User: The target is a NUDIX hydrolase.

Target sequence: MTKMKSEKLKKIKMPVLVVSAFIKKDNKFLLTFDPKFEFWRVPGGKPKFGEKIEDALKREIKEELGVEISIDKFLGFGQDIVTPWRKVIGSRLILYFECHIISGEIKKSKEVADFAWLTLKEIKKHKNLEPAMLDFFKRFNFKNKF

Starting binder: MLSEDEILEIYRKMQDQAIQIVLDAFFPDGDTSTPSLDEIQDFAEKLQRAMKDAFKRFERLLRAWERSR

Folding the sequences together gives this model.
């Protein structure tokens, strides 16, 4: 009896930190399509326990795109709650970094079904962006950060 | 008694408040122009702790609410 809770409340999970990369080439950035969540985002992921954020970002980019990157600067953060009500509800905070490729060729992966090199202006107008990225754009004036 | 939607809103507010306290300490007036990667690592660690602590406080409130029924 003491274990009978609302199914919705059982779906609320520990919030997570994510690190993500605006990978720059010339005046364009890499935008990727996530087939699991069906939205466009910049690549990245969750640090493992004990993993430094720089190492986590480099590892995630290697896994998702097959390239080595260097981190140039911190850009800011965005926040969202991402999930259908019927599955998992959790707060995410995403730290965004500007990066550049130092070796390798971009390739698709399980987490990247499509990608495009877009200017920042094109990204801000892009359809179906990850909600945390929209929040990031609202919080940080790109004229002052890019 | 609180509805499921009200409980979820409390969760959201507790997370937002905890995150904002850390942000205000690290980025007063929203200025992010110069932090080093080491400073951002320290920020990320404090942020993760704050988010976890807020979640534990939320769990305690949820248990207390269930007992008050």
């Amino acid at each position: 009896m003491t274990k009978m809770k609302s199914e919705k409340l059982k779906k609320i999970k520990m919030p997570v930190l994510v690190v993500s990369a605006f990978i720059k080439k010339d005046n364009k950035f890499l935008l990727t399509f996530d087939p699991k969540f069906e939205f466009w985002r910049v690549p990245g992921g969750k640090p493992k326990f004990g993993e430094k954020i720089e190492d986590a970002l480099k590892r995630e980019i290697k896994e998702e795109l097959g390239v080595e990157i260097s981190i140039d600067k911190f850009l800011g953060f965005g926040q969202d709650i991402v999930t259908p009500w019927r599955k998992v509800i959790g707060s995410r905070l995403i730290l965004y970094f500007e990066c550049h490729i130092i070796s390798g060729e971009i390739k698709k992966s399980k987490e990247v079904a499509d990608f495009a090199w877009l200017t920042l202006k094109e990204i801000k107008k892009h359809k179906n962006l990850e909600p945390a990225m929209l929040d990031f754009f609202k919080r940080f004036n790109f004229k002052n950060k890019f | 008694m609180l509805s499921e939607d009200e409980i979820l809103e409390i969760y959201r507010k507790m997370q937002d408040q905890a995150i904002q306290i850390v942000l205000d300490a690290f980025f007063p007036d929203g200025d992010t122009s110069t932090p080093s990667l080491d400073e951002i690592q320290d920020f990320a660690e404090k942020l993760q702790r704050a988010m976890k602590d807020a979640f534990k406080r939320f769990e305690r409130l949820l248990r207390a609410w269930e007992r008050s029924r």

Advisor: All structures and binding effects here are computed predictions, not experimental findings.

User: What does p.Tyr11Phe + p.Leu37Met + p.Ala44Val do to the binder?

Advisor: It gives a predicted loss. In helix 1, Phe11 keeps target Ile12 and adds Ile81 and Ser91. In helix 2, Met37 and Val44 also pack more widely, so the contacts don't explain the setback.

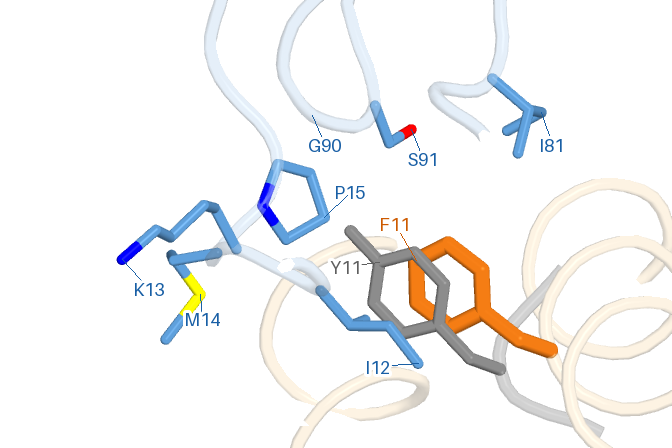
p.Tyr11Phe near target Ile12, Ile81 and Ser91, with the old side chain gray, the new orange and the target blue. Throughout, dashed lines are the polar contacts of just the one model drawn; the description keeps to bonds found in a majority of the models.

User: And p.Leu47Asp + p.Lys52Met, in helix 2?

Advisor: The predicted loss is large, and the binder cannot be placed reliably. Leu47 lay against target Leu93, and Lys52 against target Met14. Burying aspartate's charge beside a leucine is probably costly, though neither change is isolated.

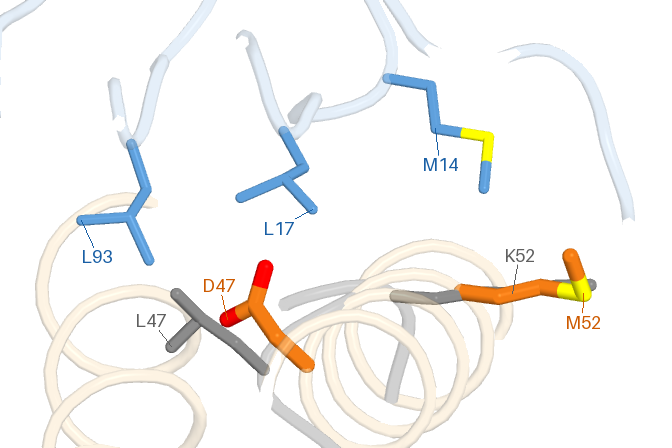
p.Leu47Asp + p.Lys52Met with target Met14, Leu17 and Leu93.

User: What about p.Leu8Ala + p.Ile40Val?

Advisor: A predicted gain makes this mutant the parent. Position 8, in helix 1, trades target Ile12 for Ile89, while Val40, in helix 2, retains target Ile53, Phe74 and Phe97. Smaller side chains may let the helices settle, as binder Tyr11, Pro35 and Leu37 pick up contacts.

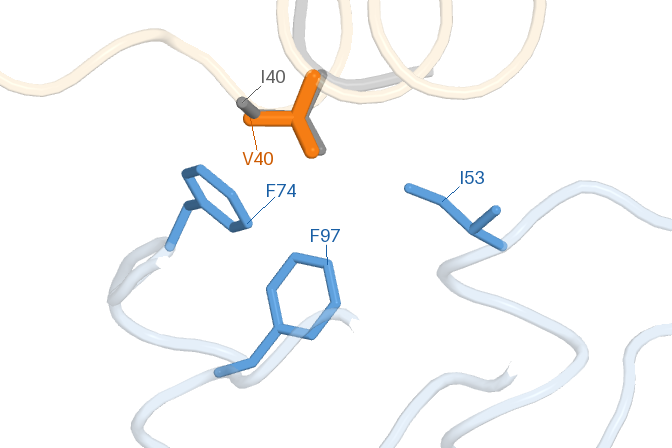
p.Ile40Val with target Ile53, Phe74 and Phe97.

User: How does p.Gly30Trp + p.Met51Tyr compare?

Advisor: It shows a predicted loss. Trp30 reaches from the loop to target Phe74, Phe140 and Lys145, where glycine had no lasting contact. Tyr51, in helix 2, adds a hydrogen bond to target Gln79. However, binder Tyr11 loses its bond to target Ser91, and Val40 its hold on target Ile53, suggesting the bulk disturbs the fit.

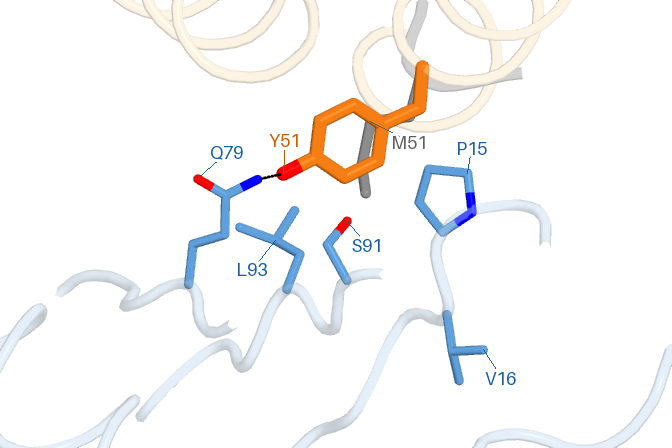
p.Met51Tyr with target Pro15, Gln79 and Leu93.

User: Consider p.Tyr11Leu + p.Arg12Glu + p.Phe55Trp.

Advisor: The prediction is a loss. Tyr11 packed broadly and hydrogen-bonded to the backbone of target Lys13 and Ser91; leucine lacks the hydroxyl and keeps only target Ile81, which Glu12 merely grazes. Trp55, in helix 2, adds a bond to target Lys13, apparently too little compensation.

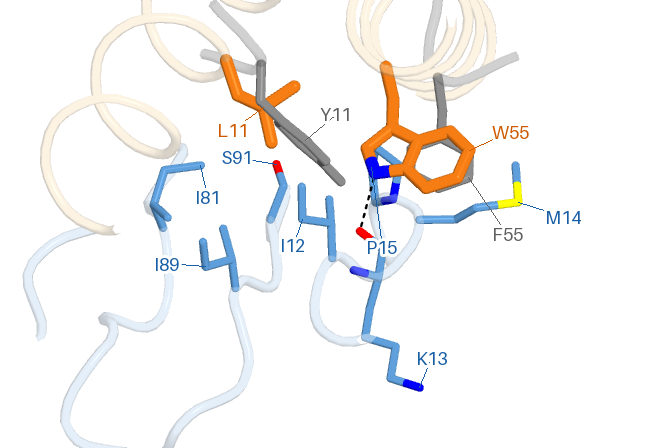
p.Tyr11Leu + p.Phe55Trp with target Ile12, Lys13, Ile81 and Ser91.

User: What happens with p.Glu4Arg + p.Leu37Gly?

Advisor: A loss is predicted. Glu4, early in helix 1, brushed target Lys11; arginine finds no stable partner, perhaps repelled by the lysines. Gly37 gives up target Ile71 and Phe97, and glycine also tends to destabilize helices.

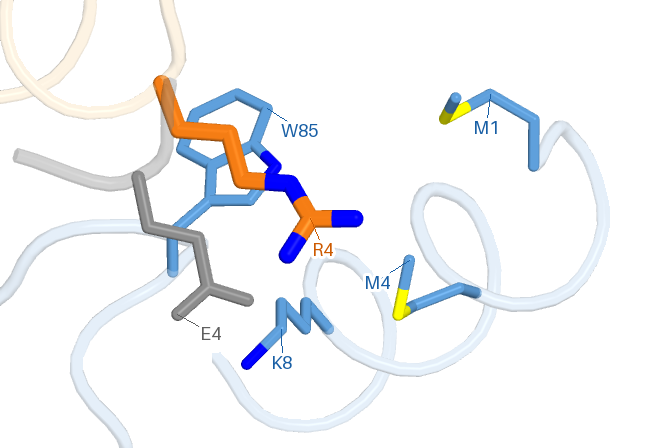
p.Glu4Arg near target Met4, Lys8 and Trp85, with the old binder overlaid on the new pose.

User: And p.Ala8Asp + p.Val40Leu?

Advisor: That brings a large predicted loss. Asp8 exchanges packing on target Ile89 for a salt bridge with target Lys8. Leu40 keeps target Phe74 but loses Ile53 and Phe97, so its shape may suit this hydrophobic patch less than valine's.

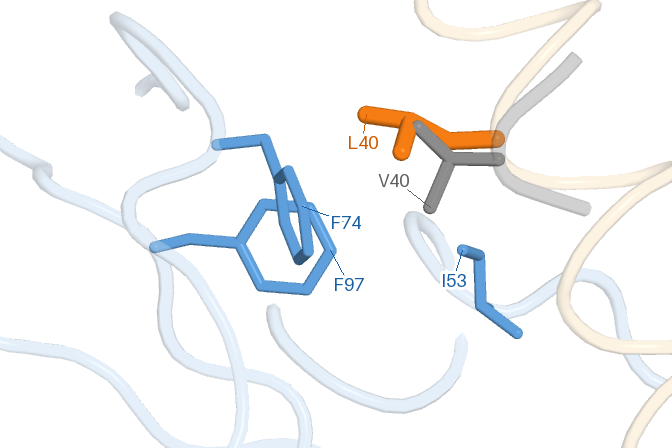
p.Val40Leu with target Ile53, Phe74 and Phe97.

User: How about p.Leu37Phe + p.Gln41Lys, in helix 2?

Advisor: This mutant has a predicted loss. Phe37 adds target Glu54, but Lys41 lacks glutamine's hydrogen bond to the target Ile53 backbone. The binder shifts, and its Tyr11 lets go of target Lys13 and Ile89, which may outweigh the new packing.

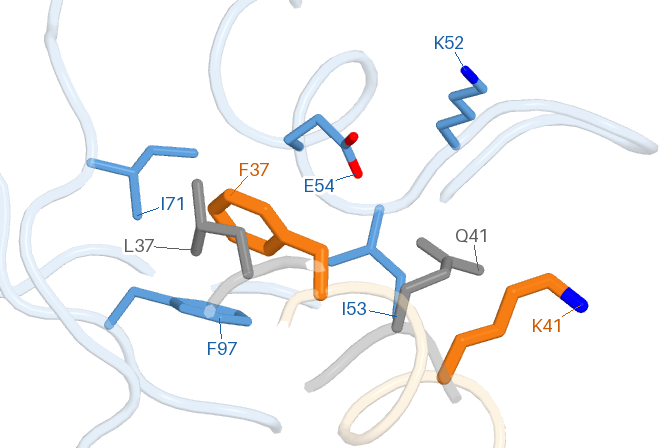
p.Leu37Phe + p.Gln41Lys with target Lys52, Ile53, Glu54 and Phe97.

User: What does p.Glu4Asp + p.Arg12Phe + p.Glu66Leu do?

Advisor: It yields a predicted gain and becomes the parent. Asp4 forms salt bridges with target Lys8 and Lys11. Phe12 offers target Ile81 a nonpolar partner in place of arginine. Late in helix 2, Leu66 packs against target Lys5 and Leu9, where glutamate hardly made contact. Any of these could contribute.

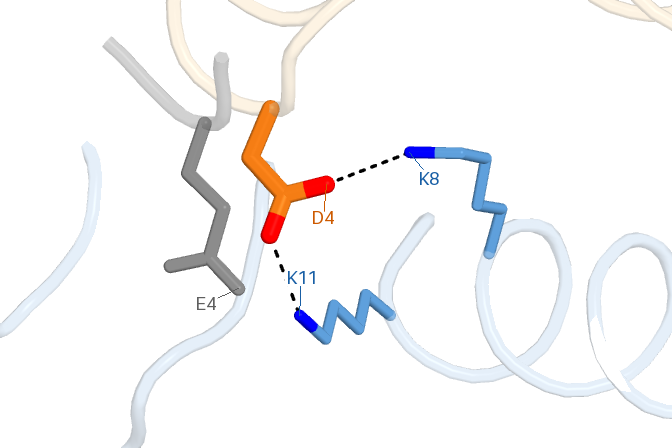
p.Glu4Asp with target Lys8 and Lys11.

User: And p.Gln15Met + p.Leu37Ile + p.Leu62Ala?

Advisor: The prediction is essentially unchanged, so the parent stays. Met15, in helix 1, still meets target Pro15; Ile37 swaps target Ile71 for Glu54; and Ala62, in helix 2, loses target Leu9. Binder Asp4's salt bridges disappear, perhaps offset by new packing from Tyr11 and Arg69.

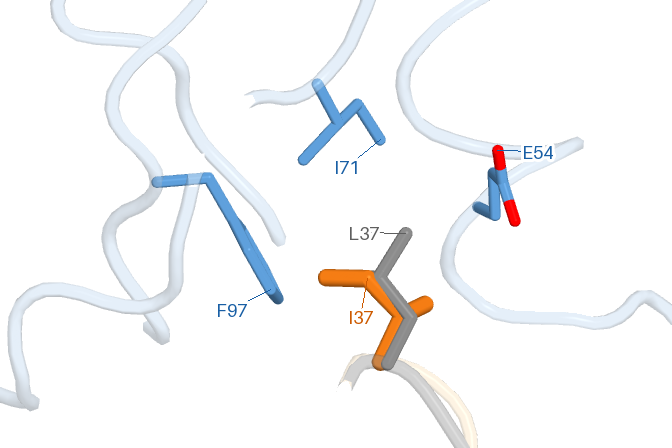
p.Leu37Ile with target Glu54, Ile71 and Phe97.

User: What about p.Gln20Met + p.Thr34Asn?

Advisor: The result is a predicted gain, and both changes carry forward. Met20, in helix 1, lightly touches target Phe77, Arg139 and Phe146, where glutamine had no regular partner. Asn34, in the loop, drops a faint contact with target Lys73. The benefit may be indirect: binder Leu23 and Phe27 now pack against Phe146, the target's last residue.

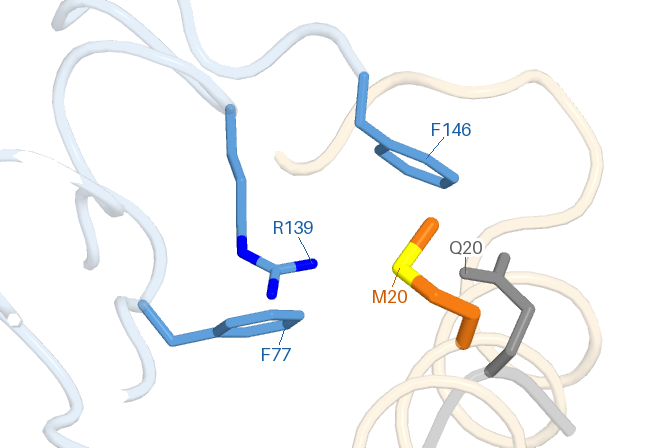
p.Gln20Met with target Phe77, Arg139 and Phe146.

User: Consider p.Ala8Gln + p.Phe55Ile + p.Arg63Ala.

Advisor: A large loss is predicted, with no dependable pose. Phe55 covered target Ile12 through Pro15, which isoleucine may be too small to span. Gln8 also adds polar bulk near target Ile89, and Ala63 removes a helix 2 side chain that met target Leu9. The blame can't be divided.

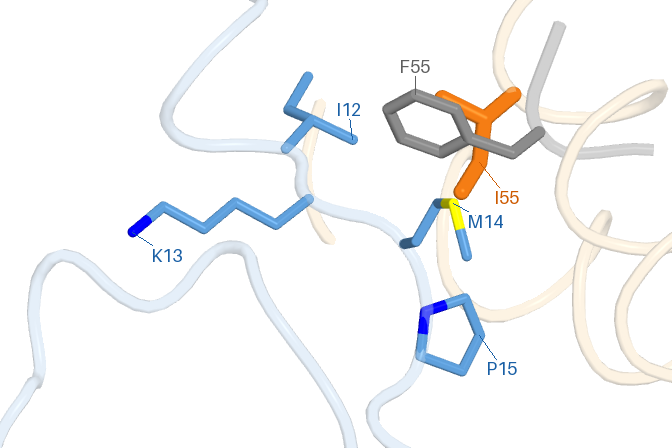
p.Phe55Ile with target Ile12 through Pro15.

User: How does p.Gly30Asn + p.Thr32Gly + p.Ser33Gly fare?

Advisor: It suffers a large predicted loss. In the parent's loop, Gly30 hydrogen-bonds backbone to backbone with target Phe146. Thr32 packs against target Phe74 and Phe146 and bonds to Asn144, which binder Ser33 skims. All this disappears, plausibly because the loop changes shape.

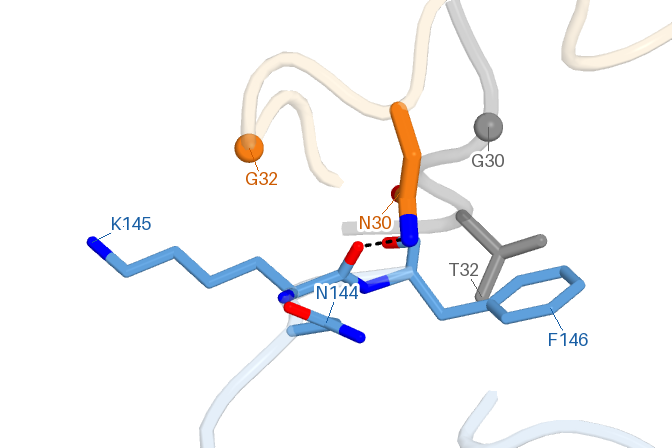
p.Thr32Gly + p.Gly30Asn with target Asn144, Lys145 and Phe146, the old binder overlaid on the new pose.

User: And p.Asp31Ser + p.Thr32Gly?

Advisor: Here the predicted loss is large. Asp31 lay against target Lys145, a complementary charge. Neither replacement holds the target, and even the unchanged Gly30 loses its bond, suggesting these loop contacts depend on each other.

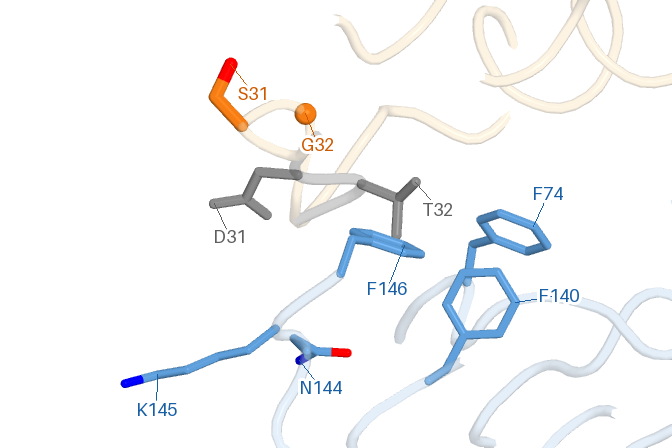
p.Thr32Gly + p.Asp31Ser with target Phe74, Asn144, Lys145 and Phe146.

User: What about p.Gln15Tyr + p.Asp31Ser?

Advisor: It produces a large predicted loss. Tyr15 keeps target Pro15 and adds Ser91, but Ser31 leaves target Lys145. Binder Gly30 and Thr32 lose their bonds to the target's backbone, so Asp31 may help organize the loop.

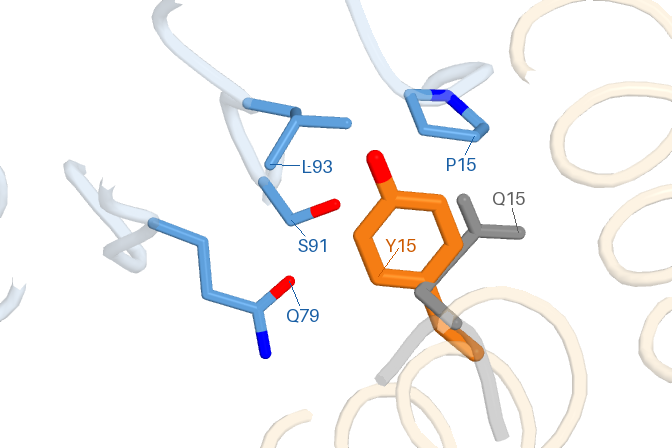
p.Gln15Tyr with target Pro15, Gln79, Ser91 and Leu93.

User: And p.Pro28Ala + p.Gly30Asn + p.Asp31Ser?

Advisor: The outcome is a large predicted loss. Position 28 has no lasting target contact either way, though proline may stiffen the loop. Asn30 only grazes target Phe146, Ser31 misses target Lys145, and binder Thr32 loses its bonds to the target Asn144 backbone.

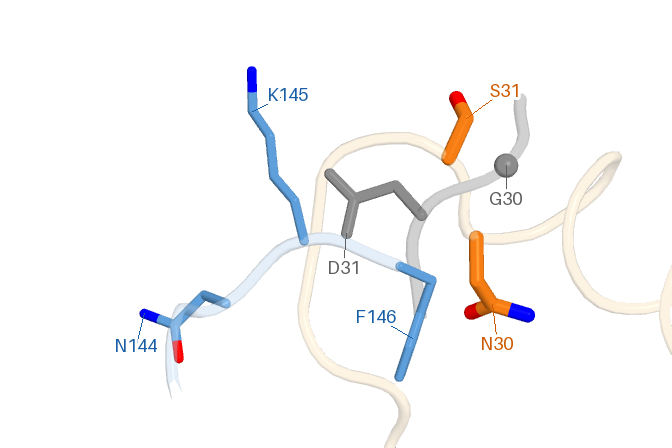
p.Asp31Ser + p.Gly30Asn with target Asn144, Lys145 and Phe146.

User: What does p.Gly30Asn + p.Ser33Gly do?

Advisor: Expect a large predicted loss. Asn30 meets target Phe140 instead of bonding to Phe146, and Gly33 drifts from target Asn144 toward Lys145. Binder Leu23 and Phe27 release target Phe146 too. The loop may need glycine's backbone freedom at position 30.

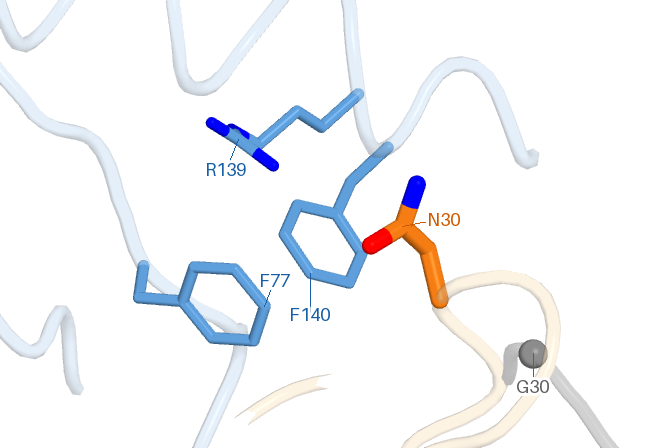
p.Gly30Asn near target Phe77, Arg139 and Phe140, with the old binder overlaid on the new pose.

User: And p.Glu9Asp + p.Thr32Gly?

Advisor: This is a predicted loss. Position 9, in helix 1, stays off the target, so Thr32 is the likelier cause. Glycine lacks its methyl and hydroxyl, and the contacts with target Phe74, Asn144 and Phe146 vanish.

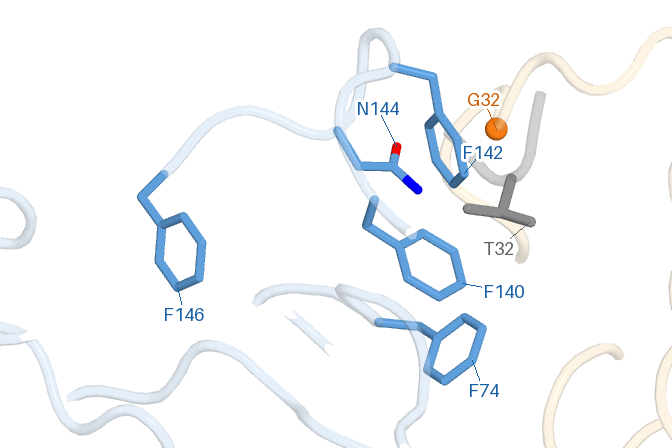
p.Thr32Gly with target Phe74, Asn144 and Phe146.

User: Which design is best overall, and what does this target want?

Advisor: The best carries p.Glu4Asp + p.Leu8Ala + p.Arg12Phe + p.Gln20Met + p.Thr34Asn + p.Ile40Val + p.Glu66Leu, a large predicted gain over the start with a confidently modelled interface.

Final binder: MLSDDEIAEIYFKMQDQAIMIVLDAFFPDGDTSNPSLDEVQDFAEKLQRAMKDAFKRFERLLRAWLRSR

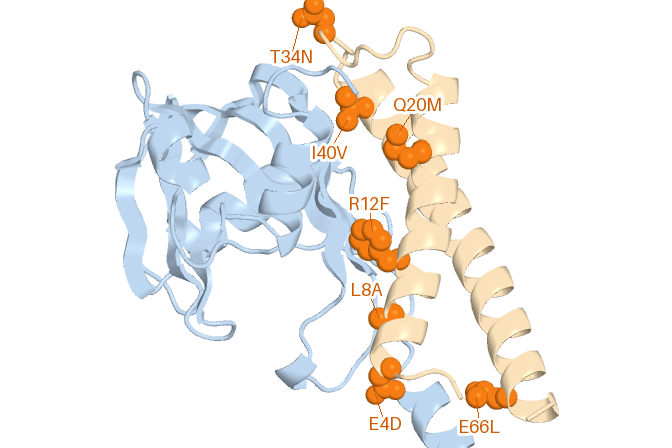
The final complex, with the target pale blue, the binder pale orange and side chains differing from the start as orange spheres.

Although changes always came in groups, the predictions favor a mostly hydrophobic face, sized to fit. That means binder Tyr11 and Phe55 on the target's Ile12 to Pro15 stretch, Phe12 on target Ile81, Leu47 and Met51 on target Leu93, and Leu66 on target Leu9. They favor a small Ala8, and a compact Val40 against target Ile53, Phe74 and Phe97.

Among polar contacts, they favor binder Asp4 beside target Lys8 and Lys11, and Gln41 bonding to the target Ile53 backbone. The binder's Gly30, Asp31 and Thr32 hold target Asn144 to Phe146, supported by Leu23 and Phe27.

The predictions argue against charge at binder position 47, larger or polar residues at 8, arginine at 4, replacing Tyr11, and disturbing that loop, even when contacts are added elsewhere.